User: The target is Repressor, from Enterobacterales: MYKEDAIKFFGSKSKLAAAANVSRPSVTRWGKIIPKLRAMELAALTNGALQYEAGLYAAQDNGGTEEELNHENQSSD
The starting antibody Fv, with its heavy chain (HC) and light chain (LC) each numbered sequentially: VH: DVQLVESGGGLVQPGGSLRLSCTVSGISITDKFITWVRQAPGKGLEYIGYIYSPSNIYYADSVKGRFTISKDTSKNTVYLQMNSLRAEDTAVYYCARLLPSEFGFDLWGQGTLVTVSS VL: DIQMTQSPSTLSASVGDRVTITCQSSQNLGRNSLLSWYQQKPGKAPKLLIYWADELESGVPSRFSGSGSGTEFTLTISSLQPDDFATYYCAGVSPGLKFTFGQGTKLEIK

This is the structural model for those sequences.
Amino acid sequence: MYKEDAIKFFGSKSKLAAAANVSRPSVTRWGKIIPKLRAMELAALTNGALQYEAGLYAAQDNGGTEEELNHENQSSD
Amino acid sequence: DVQLVESGGGLVQPGGSLRLSCTVSGISITDKFITWVRQAPGKGLEYIGYIYSPSNIYYADSVKGRFTISKDTSKNTVYLQMNSLRAEDTAVYYCARLLPSEFGFDLWGQGTLVTVSS
Amino acid sequence: DIQMTQSPSTLSASVGDRVTITCQSSQNLGRNSLLSWYQQKPGKAPKLLIYWADELESGVPSRFSGSGSGTEFTLTISSLQPDDFATYYCAGVSPGLKFTFGQGTKLEIK
């Protein structure tokens, strides 16, 4: 899930932060790709209108070097 | 400048079918959530569901399996196909736009009355 | 699915009164407080007043305000005007864009 697409969908960083149940500074710190957990929650909230694309997170699961992968709540426990 | 107009309401017998239209002007419906909300006479509002795309549609349990929502972007129109109609489906049917930025219905049509009576 | 319960079902008030209508959800709506308020007059479509529990829709008079979080939400009219006699609905949202309306509150002239 790309952060720019989610910002357009909700209308602002503040609305995206509220929808994802995080602070606005947290959204600012995110890379180009929304954290896996938050992306899954946003996809569920929006009934897939914002898509969770597992392929964007495959590098993260493999310990990848994908620089667009998120730093907040990034660890899949 | 943006308007939603429902049409196709009328009298129908139980077990019958009816198709409602929601024609939108002033914006394209291609990337829009269009919803159906109904109101039985003297009763409250009931959310029926929405269409975003052919693969992204929701139906409330009260109508699932009997009602179908579809979108024709070339006519800028959303349809509500109602089958196996019951007396309980008697209502004014509104179409409304859902804004994701508000999680709210910011624009409504005037409604169209459906009466299911023998 | 969530259930939304409004109270009171009917409220009688006079012009100039401060009125409060309550909406309770069967489940916590979380920090995003995805709750909206609508006004409906007889023979008319509903009109959005408040979204995100406390955000005023454009063009809505400032005497309307919303508050609350979690399971309890309120709509307040600070000084009732003649135009405000109507039925009011809350709507809550659960995951999957599943909206549920409250049963409504009829605000009548006393």

Reply: None of these binders has been made or tested; structures and binding effects alike are predictions.

User: What do HC p.Tyr50Val and LC p.Leu34Ala together do to binding?

Reply: Predicted binding becomes much weaker. In the parent sequence, HC Tyr50 hydrogen-bonds to target Asn47 and LC Leu34 rests against target Leu45. The mutant cannot be placed reliably; either shorter side chain could be responsible.

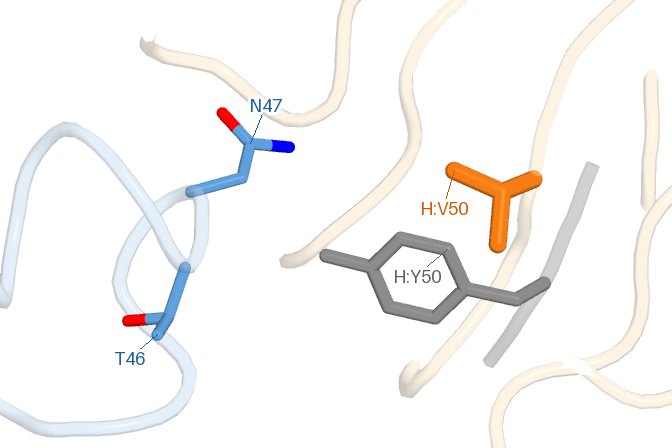
HC p.Tyr50Val near target Thr46 and Asn47, with the old side chain gray, the new one orange and target residues blue. These views use one predicted model apiece and draw its polar contacts as dashes; the text counts only contacts that most of the models share.

User: Briefly: HC p.Phe103Lys and binding?

Reply: It is predicted to impair it severely. Phe103, in CDR-H3, lies against target Phe10 and Leu45, and with lysine no dependable complex emerges. A charge probably suits this hydrophobic patch poorly.

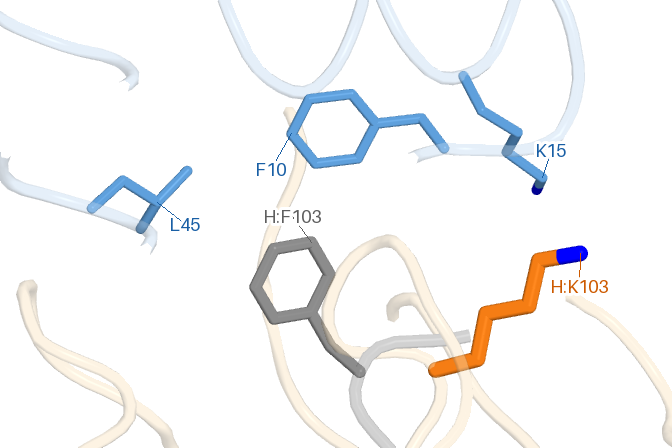
HC p.Phe103Lys, laid onto the parent's pose, with target Phe10, Lys15 and Leu45.

User: Does HC p.Phe33Leu with HC p.Phe103Leu reduce binding?

Reply: No, predicted binding increases, and this becomes the parent sequence. HC Leu33 keeps target Phe9 but loses Ala49, while HC Leu103 loses target Phe10 and only grazes Leu45. LC Leu97 now packs against that leucine. The contacts hardly explain the gain, but position 103 apparently needs no ring.

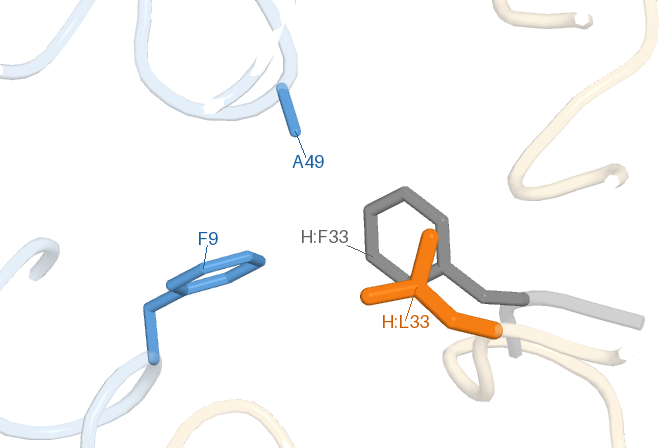
HC p.Phe33Leu with target Phe9 and Ala49.

User: By your best estimate, does LC p.Leu97Val strengthen, weaken or preserve binding?

Reply: It weakens it greatly, by this estimate. Leu97, in CDR-L3, makes a backbone-to-backbone hydrogen bond with target Leu45 and packs against Leu45 and Thr46. The mutant has no convincing pose, perhaps because valine is shorter and branches close to the backbone.

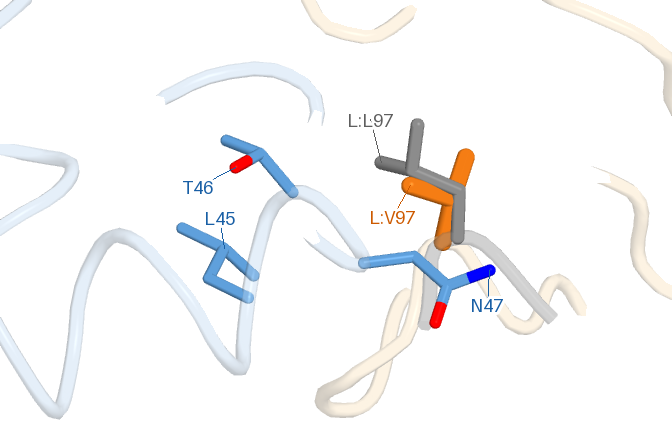
LC p.Leu97Val with target Leu45, Thr46 and Asn47.

User: What is the expected outcome of LC p.Leu34Arg?

Reply: Probably improved binding, and the replacement is kept. Leucine here only brushes target Leu45, whereas the long, polar arginine hydrogen-bonds to the backbone of target Ala19. LC Glu55 also regains a salt bridge to target Lys15. Either may contribute.

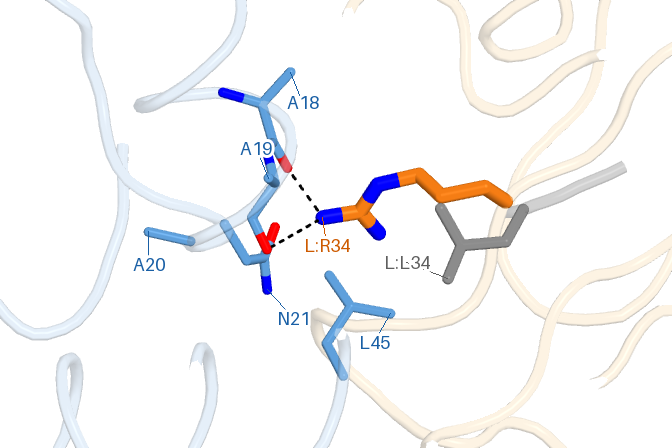
LC p.Leu34Arg with target Ala18, Ala19, Asn21 and Leu45.

User: What consequence do LC p.Gly30Asn and LC p.Arg34Leu have?

Reply: Essentially none; predicted binding is about unchanged, and the parent sequence stays. Position 30 loses its faint touch on target Asn21, and the bond to target Ala19 and salt bridge to Lys15 disappear. The contacts do not explain why this costs so little.

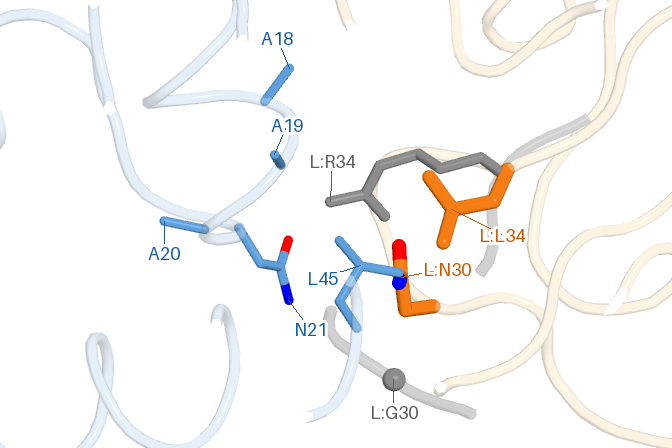
LC p.Arg34Leu and p.Gly30Asn with target Ala19, Asn21 and Leu45.

User: And HC p.Asn56Ser with LC p.Arg34Leu?

Reply: They are predicted to impair binding badly. HC Ser56, like asparagine, hydrogen-bonds to the backbone of target Asn47, and the HC Ile57 backbone gains a bond to that residue. LC Leu34 again lacks the bond to target Ala19. The previous mutant tolerates that loss, casting suspicion on the small serine without isolating it.

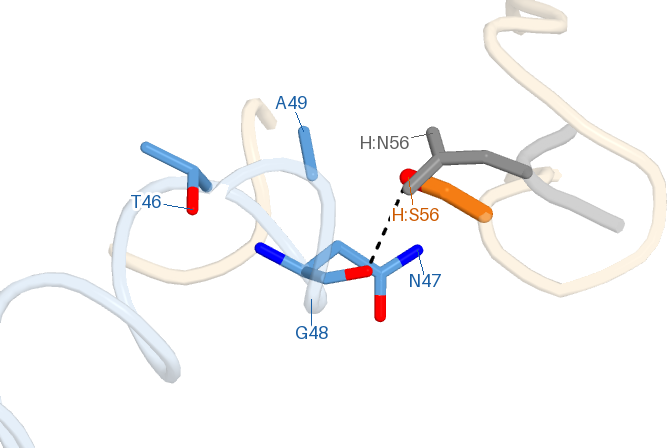
HC p.Asn56Ser with target Thr46, Asn47, Gly48 and Ala49.

User: Do HC p.Leu33Phe, HC p.Asn56Val and LC p.Gly96Pro reduce binding?

Reply: No, they increase it in the prediction, and all three are carried forward. HC Phe33 again spans target Phe9 and Ala49. HC Val56 trades a hydrogen bond for packing on target Asn47 and Ala49, while the HC Ile57 backbone bonds to Asn47. LC Pro96 gives up glycine's backbone bonding with target Ala44 and Leu45 to lie against Asn47. LC Pro95 gains target Leu45, and LC Arg31 shifts from target Asn21 to Asp77. Nonpolar packing around this target loop may help, though no single replacement can be credited.

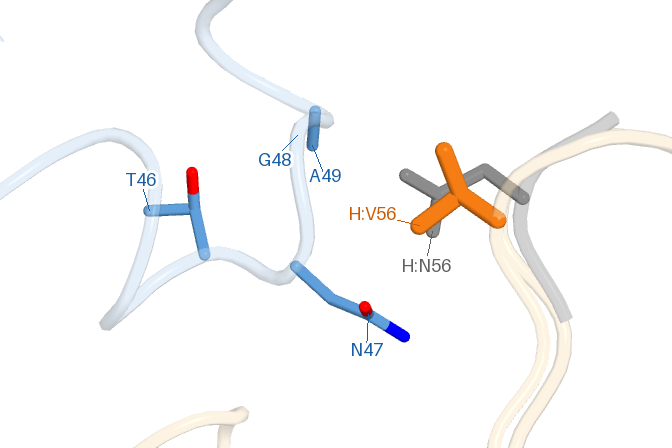
HC p.Asn56Val with target Thr46, Asn47, Gly48 and Ala49.

User: What is your best estimate for HC p.Ser53Thr with LC p.Ser33Gly?

Reply: They strengthen binding, by this estimate, giving a new parent sequence. Neither position holds a lasting target contact before or after. LC Arg34 even loses target Ala19 and Leu45, and HC Pro100 loses target Phe10. The contacts offer no explanation; loop shape might matter.

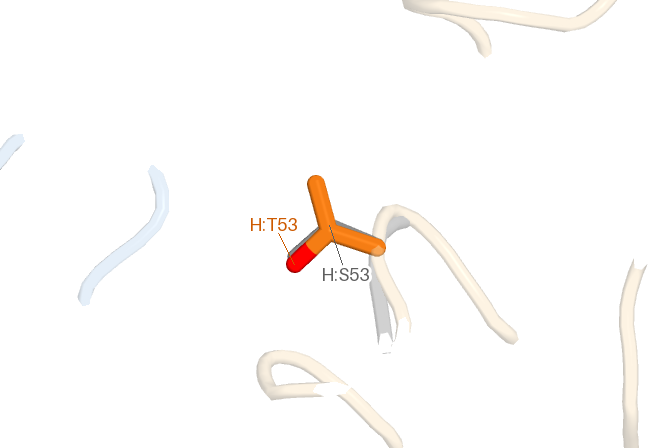
HC p.Ser53Thr, with no target residue close enough to draw.

User: What is expected of HC p.Pro100Leu, LC p.Pro95Leu and LC p.Pro96Tyr together?

Reply: Probably diminished binding. HC Leu100 still meets target Phe9, and LC Tyr96 keeps target Asn47 while adding backbone bonding with Ala44 and Leu45. However, LC position 95 moves from target Leu45 to Ala44, and LC Leu97 stops packing on Leu45. That looser cover, or the lost proline rigidity, may be the cost.

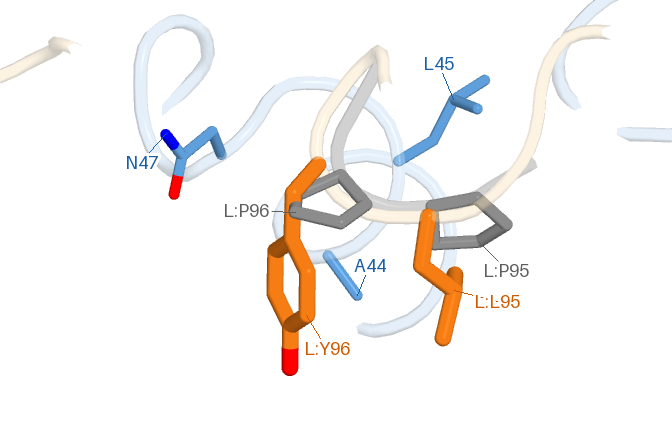
LC p.Pro96Tyr and p.Pro95Leu with target Ala44, Leu45 and Asn47.

User: What does HC p.Tyr50Leu do to binding?

Reply: Predicted binding becomes weaker. Leucine cannot supply tyrosine's hydrogen bond to target Asn47 and makes no stable contact, suggesting that a long-reaching polar group matters here. LC Arg34 also replaces LC Leu97 in packing against target Leu45.

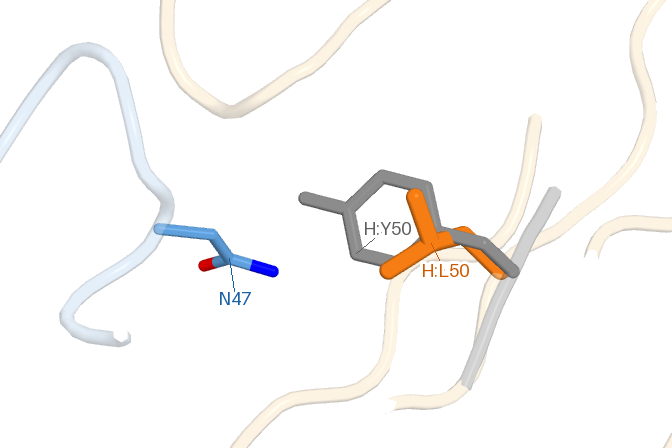
HC p.Tyr50Leu with target Asn47.

User: Briefly: HC p.Pro100Tyr, LC p.Pro95Phe and LC p.Pro96Tyr?

Reply: They are predicted to impair binding heavily. HC Tyr100 keeps target Phe9, LC Phe95 spreads over target Glu41, Ala44 and Leu45, and LC Tyr96 packs on target Ala44 and Asn47, with backbone bonding to Ala44 and Leu45. Yet HC Phe33 loses target Phe9 and HC Val56 loses target Ala49. The bulky rings may displace the heavy chain.

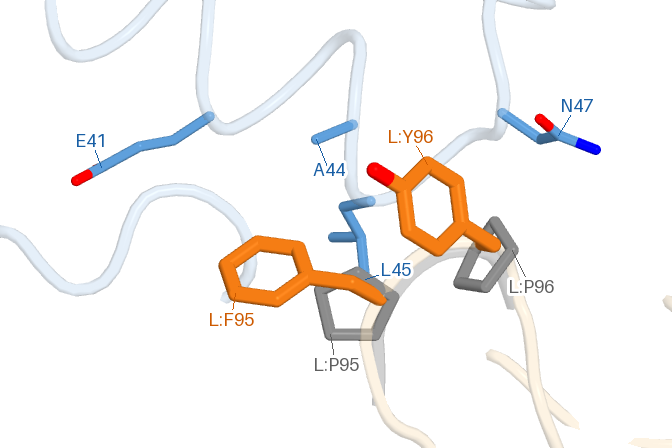
LC p.Pro96Tyr and p.Pro95Phe with target Glu41, Ala44, Leu45 and Asn47.

User: Does LC p.Tyr51Leu with LC p.Glu55Arg reduce binding?

Reply: Yes, predicted binding falls sharply. LC position 51, in the framework, loses its slight touch on target Lys15, and LC Arg55 puts a positive charge beside that lysine where glutamate forms a salt bridge. LC Trp52 loses the lysine too. Repulsion is a likely cause, despite HC Glu102 taking over the salt bridge and HC Ser101 reaching target Phe10.

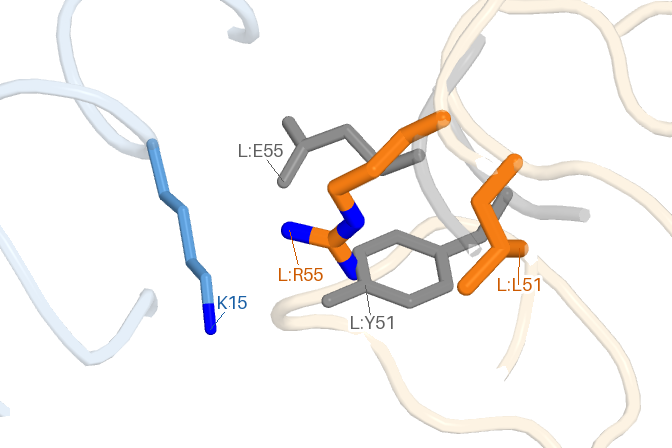
LC p.Glu55Arg and p.Tyr51Leu with target Lys15.

User: Would you estimate that LC p.Gly30Phe strengthens, weakens or preserves binding?

Reply: It weakens it, by this estimate. The ring packs on target Asn21, which glycine scarcely reaches, and LC Arg34 regains target Ala19 and Leu45. But the LC Arg31 backbone loses its hydrogen bond to target Asn21, so the bulk may distort CDR-L1.

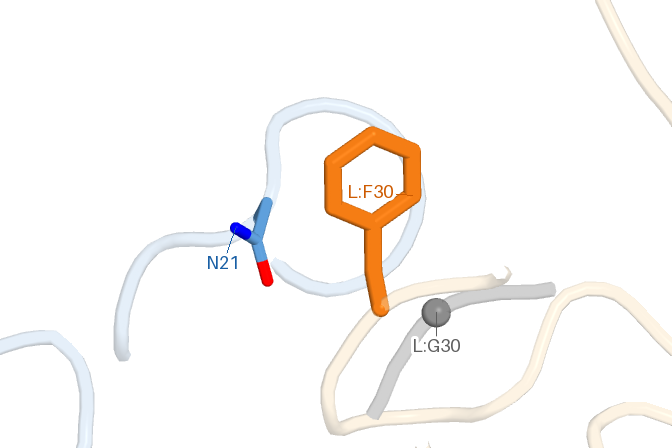
LC p.Gly30Phe with target Asn21.

User: What is the expected outcome of HC p.Tyr50Gln with LC p.Arg31Phe?

Reply: Probably diminished binding. HC Gln50, though polar, misses target Asn47. LC Phe31 keeps the backbone bond to target Asn21 but loses arginine's packing on Asn21 and Val22. LC Leu97 again stops packing on target Leu45, as with HC p.Tyr50Leu, so losing the tyrosine could suffice.

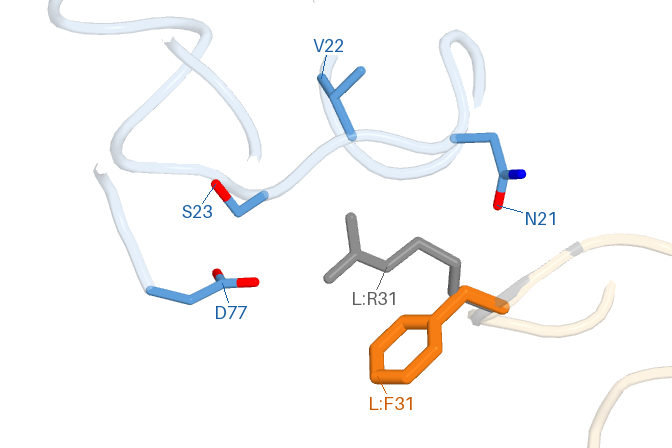
LC p.Arg31Phe with target Asn21, Val22, Ser23 and Asp77.

User: What consequence do HC p.Pro100Ser and LC p.Trp52Arg have?

Reply: Predicted binding becomes far weaker. LC Trp52 covers Lys15, Ala18 and Ala19 on a target helix; arginine retains only the like-charged lysine, and the LC Glu55 salt bridge goes. HC Ser100 keeps target Phe9 and bonds to its backbone, and LC Arg34 bonds to target Ala19 again. The lost aromatic face is the likelier cause, though it is not isolated.

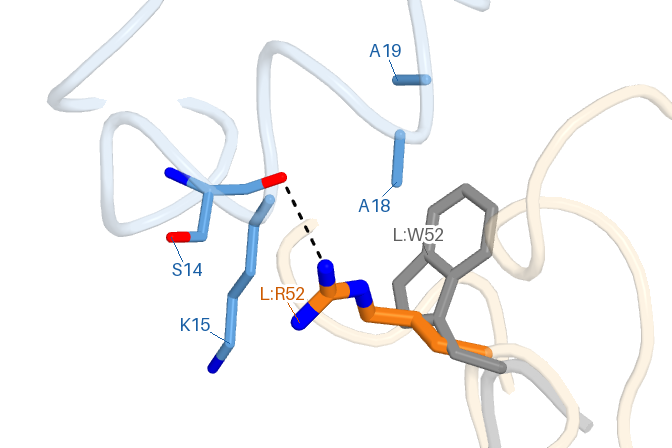
LC p.Trp52Arg with target Ser14, Lys15, Ala18 and Ala19.

User: Briefly: HC p.Val56Gln with LC p.Pro95Leu?

Reply: They are predicted to impair binding greatly. HC Val56 sits against target Asn47 and Ala49, whereas the flexible, polar glutamine only skims those and Gly48. LC Leu95 keeps target Leu45 and adds Ala44. Poorer packing at HC position 56 is plausible, but the lost proline may share the blame.

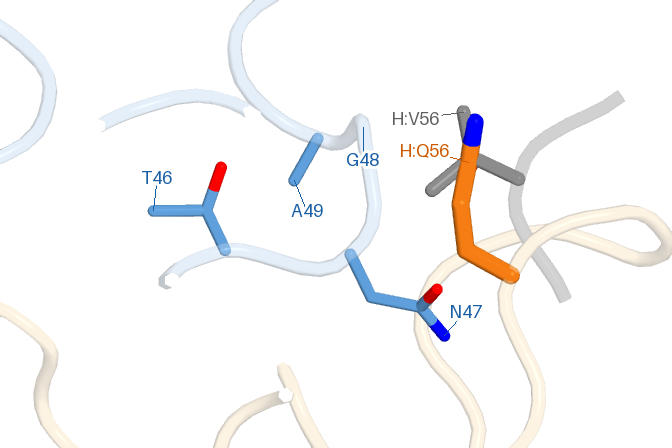
HC p.Val56Gln with target Thr46, Asn47, Gly48 and Ala49.

User: Does LC p.Arg31Trp reduce binding?

Reply: No, predicted binding holds, and the parent sequence stays. Tryptophan keeps the backbone bond to target Asn21 and the packing on Asn21 and Val22, so the charge seems dispensable.

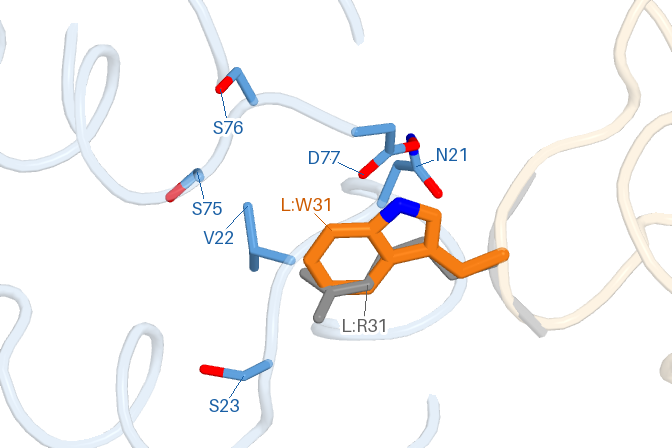
LC p.Arg31Trp with target Asn21, Val22, Ser23 and Asp77.

User: Which design is best overall, and what does this target want?

Reply: The best carries HC p.Ser53Thr, p.Asn56Val and p.Phe103Leu with LC p.Ser33Gly, p.Leu34Arg and p.Gly96Pro. It is predicted to bind far better than the start, with a confidently modelled interface: VH: DVQLVESGGGLVQPGGSLRLSCTVSGISITDKFITWVRQAPGKGLEYIGYIYTPSVIYYADSVKGRFTISKDTSKNTVYLQMNSLRAEDTAVYYCARLLPSELGFDLWGQGTLVTVSS VL: DIQMTQSPSTLSASVGDRVTITCQSSQNLGRNGRLSWYQQKPGKAPKLLIYWADELESGVPSRFSGSGSGTEFTLTISSLQPDDFATYYCAGVSPPLKFTFGQGTKLEIK

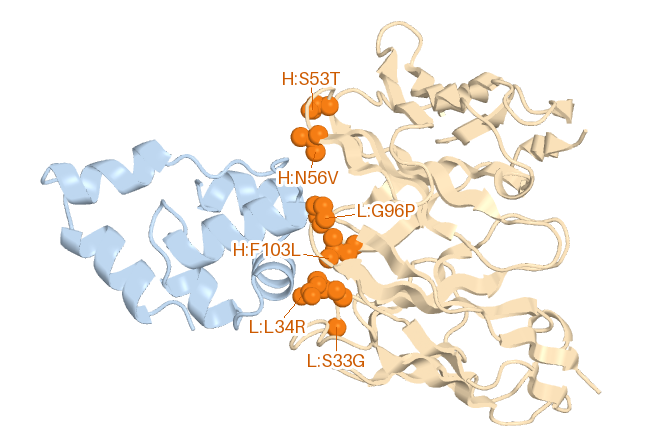
The whole final complex, with the target pale blue, the binder pale orange and side chains that differ from the start as orange spheres.

The predictions favor compact nonpolar packing along target Leu45 to Ala49, from LC Pro95, Pro96 and Leu97 and HC Val56, with hydrogen bonds from HC Tyr50 and the HC Ile57 backbone to target Asn47. HC Phe33 and Pro100 cover target Phe9, and HC Phe33 and Tyr52 meet target Ala49. Around target Lys15, they favor a broad aromatic at LC 52 and an acid at LC 55. LC 31 accepts arginine or tryptophan against target Asn21 and Val22.

They disfavor lysine at HC 103, valine at LC 97, phenylalanine at LC 30 and losing HC Tyr50. On the less certain evidence of combined replacements, they also disfavor positive charges facing target Lys15, serine or glutamine at HC 56, and bulky substitutes for the interface prolines.